The starting design is an antibody Fv whose heavy and light chains both rest against a bacterial DUF1667 domain-containing protein.

Target sequence: MSTRELTCVVCPGGCTIVVDVDNDETPVVTRIQGNNCPRGEAWARQEVENPMRTIASSVPVRGGDFPLVSVRTRRPIPLTKIREVMEEIRTLSLEAPVEIGSVVLASPAGCDTEVVATRRVKAAAPCAGA

Starting design: VH: QVQLQESGPGLVKPSETLSLTCTVSGFDILFSLLHWVRQAPGKGLEWLGVIISGGIAYYNTPFTSRLTISVDTSKNQFSLKLSSVTAADTAVYYCARSDYDAFDHWGQGTLVTVSS VL: EIVLTQSPDFQSVTPKEKVTITCRASQSVDSYLHWYQQKPDQSPKLLIKHATELQSGIPSRFSGSGSGTDFTLTINSLEAEDAATYYCQQDDSAPITFGQGTKLEIK

A model of the two together, with the target as the first chain:
Amino acid sequence: MSTRELTCVVCPGGCTIVVDVDNDETPVVTRIQGNNCPRGEAWARQEVENPMRTIASSVPVRGGDFPLVSVRTRRPIPLTKIREVMEEIRTLSLEAPVEIGSVVLASPAGCDTEVVATRRVKAAAPCAGA
Amino acid sequence: QVQLQESGPGLVKPSETLSLTCTVSGFDILFSLLHWVRQAPGKGLEWLGVIISGGIAYYNTPFTSRLTISVDTSKNQFSLKLSSVTAADTAVYYCARSDYDAFDHWGQGTLVTVSS
Amino acid sequence: EIVLTQSPDFQSVTPKEKVTITCRASQSVDSYLHWYQQKPDQSPKLLIKHATELQSGIPSRFSGSGSGTDFTLTINSLEAEDAATYYCQQDDSAPITFGQGTKLEIK
Repeated sequence: MSTRELTCVVCPGGCTIVVDVDNDETPVVTRIQGNNCPRGEAWARQEVENPMRTIASSVPVRGGDFPLVSVRTRRPIPLTKIREVMEEIRTLSLEAPVEIGSVVLASPAGCDTEVVATRRVKAAAPCAGA
Repeated sequence: QVQLQESGPGLVKPSETLSLTCTVSGFDILFSLLHWVRQAPGKGLEWLGVIISGGIAYYNTPFTSRLTISVDTSKNQFSLKLSSVTAADTAVYYCARSDYDAFDHWGQGTLVTVSS
Repeated sequence: EIVLTQSPDFQSVTPKEKVTITCRASQSVDSYLHWYQQKPDQSPKLLIKHATELQSGIPSRFSGSGSGTDFTLTINSLEAEDAATYYCQQDDSAPITFGQGTKLEIK
């Protein structure tokens, strides 16, 4: 049995929400207090029981006018999956051109989402001496 | 919480190798882009290079023959070696992080003077 | 290599006035242009990324605009603490390059 204090991120007001859980290892919420709306309650339960995060990173690009492209998960993924997803992203290497929104990894770590490019990388001009 | 700190000798003789280390904390070094940037006294900023996931480095064109950037993940450190230095290499050297674009975190910088 | 040219190189400014610094790129960098503030003996500090995106903790008197080749950093009501050198930086194409800097001084 333990109590956690959260600052709600659902609205600009930043409500202080107090959450009681049955244990710290695999917490199940037993009580929520201090939320000003049902969205705050739902968020606090989700944050404690199954925290979710959006990940962003960079991936090497061959043949581009820049050697890197930014990527992110389209939807949040479980906190417990972050390291595994990051390891999959780190194995990627792309060929230019890369378009905004292109899917670079489907179902990372089995999560129901994609990893997508968030910037364009144009193909480099052909080397004239080559 | 994210911190970068440069360390190394403040004085290097001409023709020798300048060697610096950046020690990082508050993030996993393999999941970030790590850069070296320098600034000669009274001058502007000059990008030297970046090391990316997998240990591959990219260097600014003038430095491709003299510069090596490397990473030691067991120590949360990445390093710069610049060979055959001259007085023109006297500068404050910064390590910096970018996750996607801009340099969002910088070390405090270390002055390296190249002089006999 | 993309050359970034800032204007002016130096400006002496009166507190409370609006200050405009420009950065021109030698070719389009889309919106991949960023602005930094550097005070004497300090590291650069990121103010704005992607031309317009004000960073957390930066006063709202700072703003950025532009895309392509012409970019502007604006300080809407100058404070004494804004005396510094300002740099633009692009990462649309390698190598990463910086503008030559714009030094602002009070009065």

All structures and binding outcomes here are computational predictions, and none has been measured. Numbering runs sequentially along each chain, without an antibody scheme. Binder residues are marked heavy or light, and unmarked residues belong to the target.

CDR-H1 lies against a target helix, where heavy D28 pairs with R83, heavy L30 leans on R90, and heavy F31 covers M86, E87 and R90. Heavy L33, heavy I52 and heavy Y58 span S58, P60, P67 and L68, while heavy Y100 meets the strand residues A56, S57 and S70. The light chain holds the target loops carrying D65, F66 and R119. Each trial modifies the best design so far, the incumbent, and is compared with it.

Trial 1, heavy L30W + light Y32V, is predicted to bind much more weakly. Heavy L30 and light Y32 lie against R90 and R119 respectively. Tryptophan may crowd the former and valine may fall short of the latter, but the variant has no reliable modelled placement to confirm either idea.

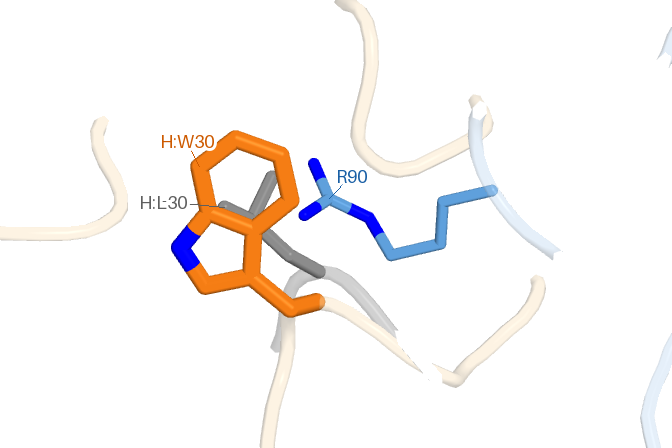
Heavy L30W is laid onto the earlier design's pose beside target R90, with the old side chain gray, the new one orange and the target blue. The close-ups each come from a single predicted structure, whose polar contacts are dashed; only those that persist from model to model count as bonds in the text.

In trial 2, light Y32A + light A94V greatly reduces predicted binding. The ring against R119 is removed, and a branched side chain arrives where light A94 touches F66 and makes a backbone hydrogen bond with D65. Such a close approach may leave little room, though the new contacts are uncertain.

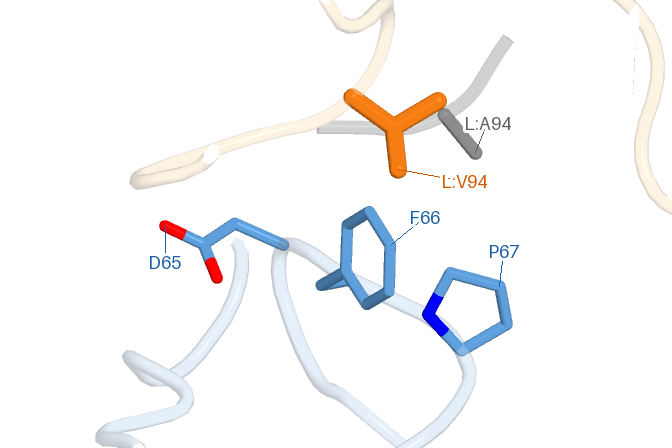
Light A94V is shown with target D65, F66 and P67.

Trial 3 makes heavy D99N + light S93Y, and predicted binding is reduced. Heavy D99 has no lasting contact with the target, and light S93 only grazes D65 and F66. With no dependable structure for the variant, the contacts do not explain the loss.

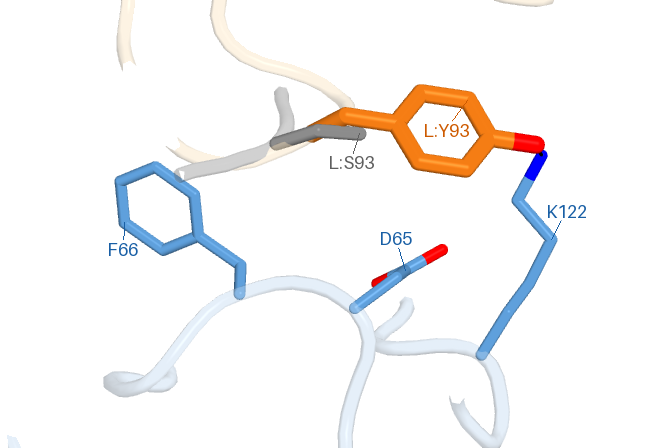
Light S93Y is shown with target D65, F66 and K122.

Heavy F31L + light D92A, trial 4, leaves predicted binding about the same. The leucine keeps M86 but loses E87 and R90. The alanine removes a negative charge near D65, and the backbone bond to R119 goes too, while light S93 gains a hydrogen bond to the D65 backbone. Gains and losses may cancel, and the incumbent stays.

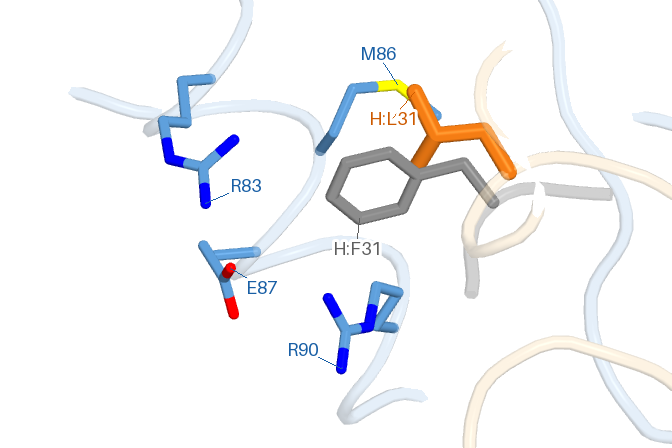
Heavy F31L is shown with target R83, M86, E87 and R90.

With heavy L30E + light A94L in trial 5, predicted binding falls steeply. Glutamate could in principle pair with R90, but it gives up leucine's nonpolar contact there, and light 94 again grows beside F66. The variant cannot be placed reliably, and either substitution could be responsible.

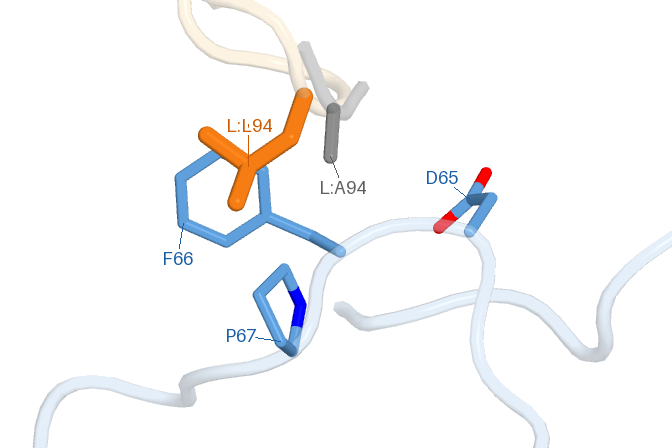
Light A94L is shown with target D65, F66 and P67.

Trial 6, heavy F31H + heavy Y58W, is predicted to bind more weakly. Histidine offers the helix around M86 a more polar ring, and tryptophan enlarges the ring resting on P67. Either might fit less well, but the resulting geometry is unresolved.

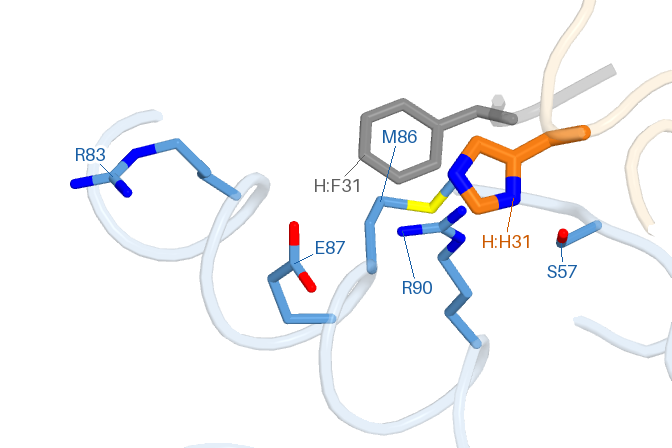
Heavy F31H is shown with target R83, M86, E87 and R90.

In trial 7, heavy D28E + light A94K sharply reduces predicted binding. The acid that pairs with R83 keeps its charge but lengthens, and a long cation replaces the methyl against F66. No trustworthy pose emerges. Valine, leucine and lysine at light 94 all accompany large losses, suggesting a size limit, although none is tested alone.

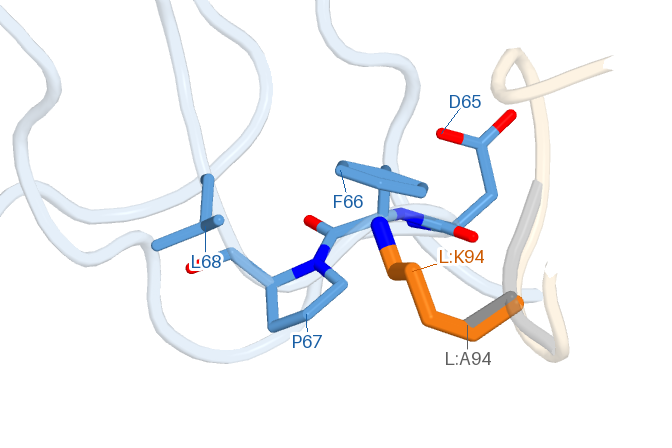
Light A94K is laid onto the earlier design's pose with target D65, F66, P67 and L68.

Trial 8 is heavy S53G alone, and predicted binding is essentially unchanged. The serine's hydrogen bond to the R90 backbone disappears, as does the contact of heavy L30 with R90, while light D92 gains a salt bridge to K122. The lost contacts appear dispensable or compensated. The starting design remains the incumbent.

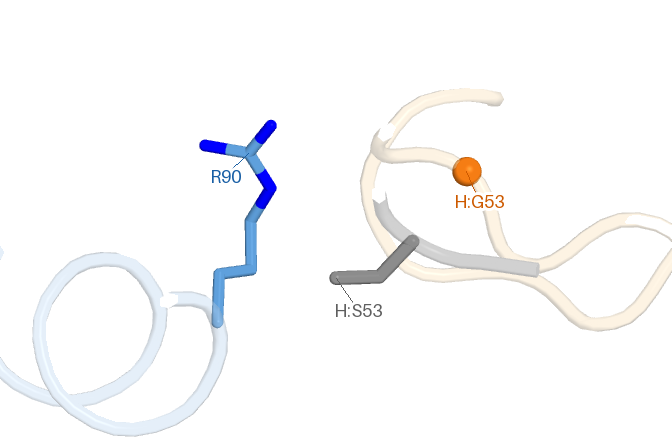
Heavy S53G is shown with target R90.

Trial 9, heavy Y100D, is predicted to bind more tightly and becomes the incumbent. The tyrosine lies on A56, S57 and S70 and bonds to the A56 backbone, whereas the aspartate holds no stable contact. The gains appear elsewhere: heavy D101 pairs with R119, light Y32 bonds to the R120 backbone, and heavy F31 reaches I82, although heavy D28 loses R83. Removing the bulky ring may let the Fv settle better against the arginine-bearing loop.

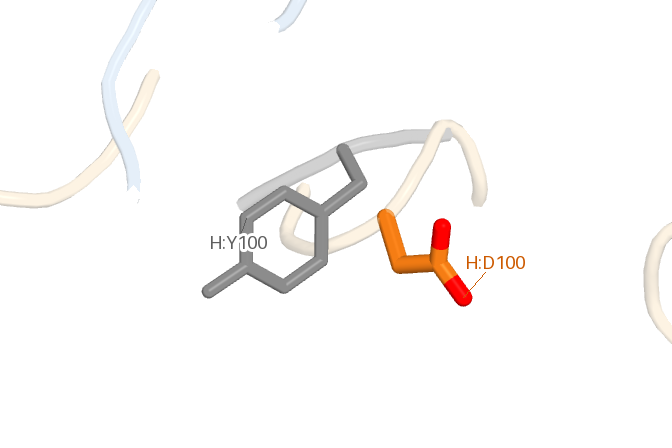
Heavy Y100D is shown with the old binder laid onto the new pose and no target residue near enough to draw.

Heavy V50A + light D92I, trial 10, is predicted to bind far more weakly. In the incumbent, light D92 forms salt bridges with R120 and K122, which isoleucine cannot make. Heavy V50 only brushes L68, but might support the neighbouring binder loops. The modelled complex is too uncertain to separate these effects.

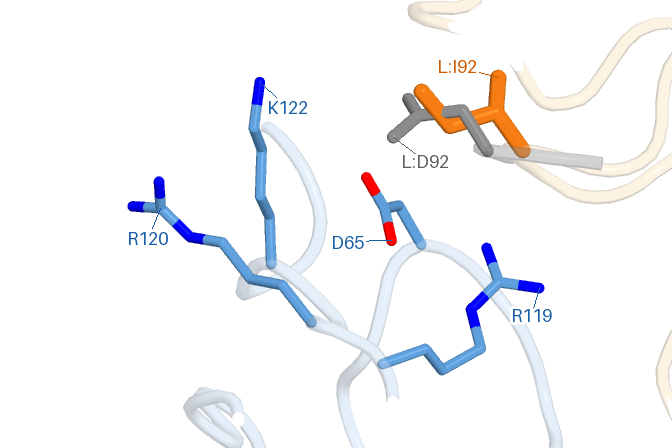
Light D92I is shown with target D65, R119, R120 and K122.

Trial 11 makes light Y32F + light S93E, and predicted binding is greatly reduced. Phenylalanine still lies on R119, but lacks the hydroxyl and loses both the hydrogen bond and the packing with R120. Glutamate replaces a hydrogen bond to D65 with a like charge beside it. Both plausibly hurt, and contacts with I82, L68 and K122 are lost elsewhere.

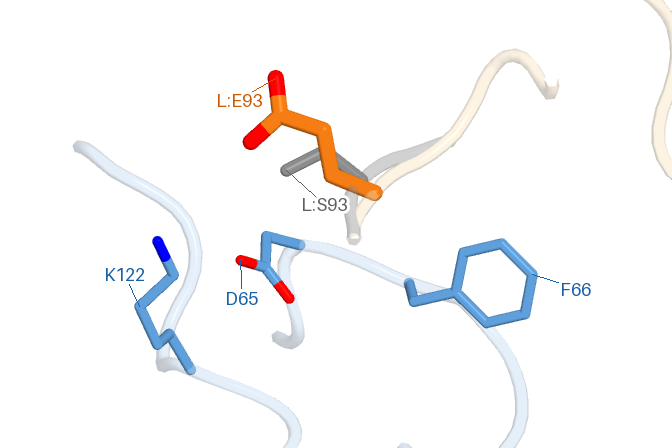
Light S93E is shown with target D65, F66 and K122.

In trial 12, light D30P + light I96L brings a large drop in predicted binding. Proline removes the acid that pairs with R120 and constrains the loop backbone, while leucine reshapes a side chain that sits against F66. Either could matter, as the variant's placement is unclear.

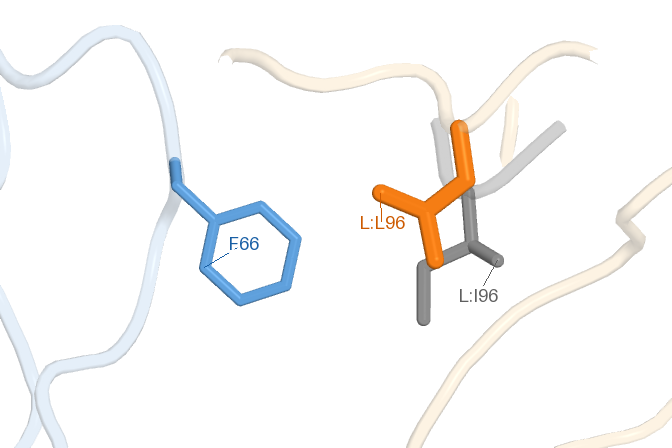
Light I96L is shown with target F66.

With heavy L33V + heavy S53N in trial 13, predicted binding is improved, and both substitutions carry forward. The shorter valine draws back from S58 and L68. Where the serine by now only skims R90, asparagine lies against it and forms hydrogen bonds involving the backbone of each partner. Heavy F31 also shifts from I82 back to E87 and R90. A better hold on the helix is a plausible cause, though neither substitution is isolated.

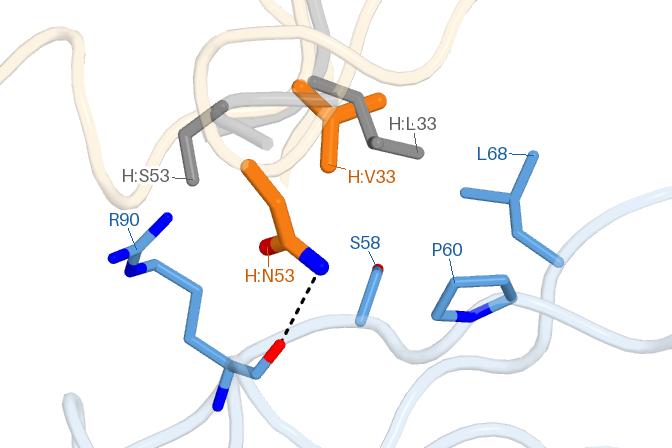
Heavy L33V + heavy S53N is shown with target S58, P60, L68 and R90, the old binder laid onto the new pose.

Trial 14, heavy D100Q + light D91T, is predicted to bind more tightly and takes over as incumbent. Glutamine trades a hydrogen bond that the aspartate now makes to T118 for contact with S70. Threonine gives up a salt bridge to R119 but keeps the backbone bond to it and the contact with F66. Elsewhere, the heavy L30 backbone bonds to R90, heavy N53 bonds to the S58 backbone, and heavy D101 meets F66. Neutral side chains may ease the crowding of acids near heavy D101, but the gain belongs to the pair.

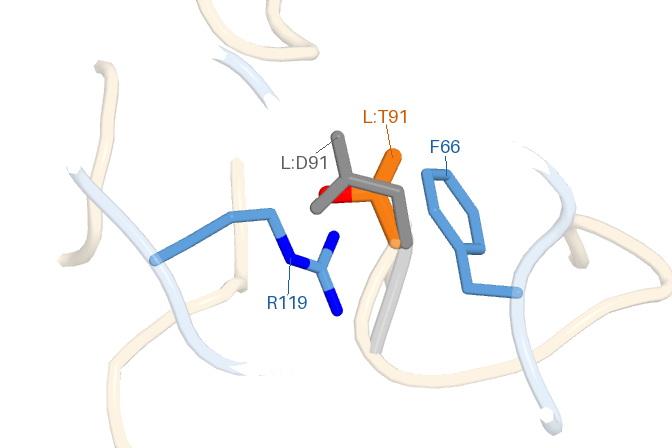
Light D91T is shown with target F66 and R119.

Light D30N + light D92V, trial 15, makes little difference to predicted binding and is not kept. Both positions lose their salt bridges to R120, and some heavy-chain contacts with R90 and S70 lapse, while the backbone bond from light 92 to R119 survives. The contacts do not explain why these losses cost so little.

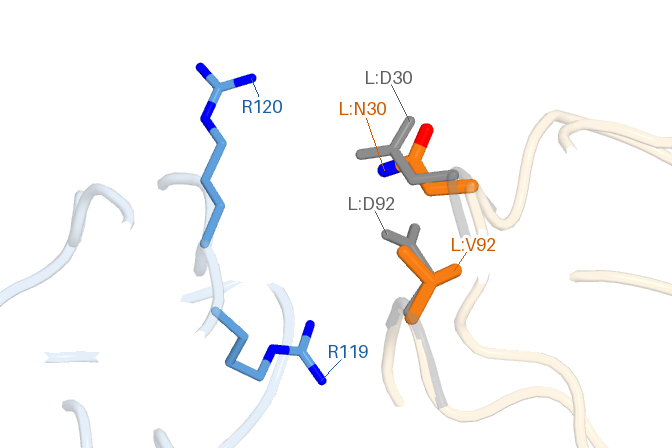
Light D30N + light D92V is shown with target R119 and R120.

Trial 16 is light D92Y, and predicted binding holds about level, so the incumbent stands. Tyrosine keeps the backbone bond to R119, ends the charge clash with D65 and bonds to K122. This may offset losing the R120 salt bridge, the light Y32 bond to R120 and the heavy Q100 contact with S70.

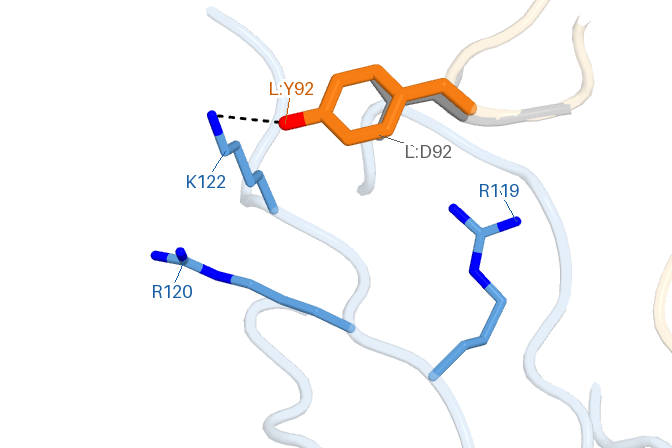
Light D92Y is shown with target R119, R120 and K122.

The best design overall comes from trial 14. It carries heavy L33V + heavy S53N + heavy Y100Q + light D91T and is predicted to bind much more tightly than the start.

Final design: VH: QVQLQESGPGLVKPSETLSLTCTVSGFDILFSVLHWVRQAPGKGLEWLGVIINGGIAYYNTPFTSRLTISVDTSKNQFSLKLSSVTAADTAVYYCARSDQDAFDHWGQGTLVTVSS VL: EIVLTQSPDFQSVTPKEKVTITCRASQSVDSYLHWYQQKPDQSPKLLIKHATELQSGIPSRFSGSGSGTDFTLTINSLEAEDAATYYCQQTDSAPITFGQGTKLEIK

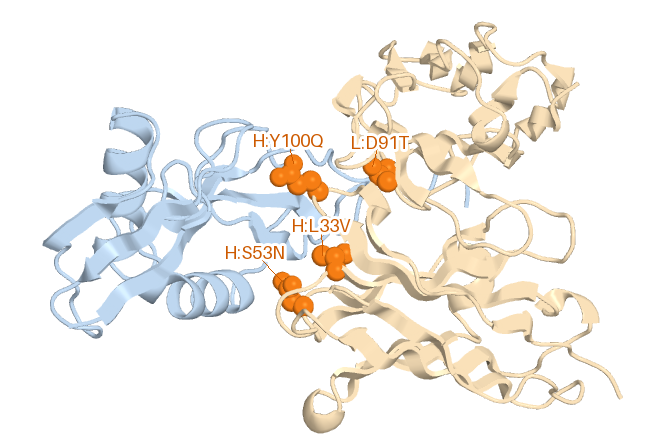
The whole final complex is shown with the target pale blue, the binder pale orange and side chains that differ from the start as orange spheres.

The predictions favor a binder that holds the target's helix and loops together. At the helix, they favor hydrophobic heavy L30 and heavy F31, with heavy N53 hydrogen bonding around R90 and S58 and the smaller heavy V33 beside L68. Heavy I52 and heavy Y58 cover P60, P67 and L68. Heavy 100 does better with a polar side chain slimmer than tyrosine, leaving heavy D101 to pair with R119.

At the loops, the favored arrangement has light Y32 against R119 and R120, and compact light T91, light A94 and light I96 around F66. Light 92 need not be acidic: tyrosine is tolerated, as are alanine and valine in their pairs, although isoleucine with heavy V50A fares badly. On the evidence of paired substitutions, the changes to avoid are enlarging light 94, replacing light Y32 or heavy L30, and putting an acid or a bulky ring at light 93 beside target D65.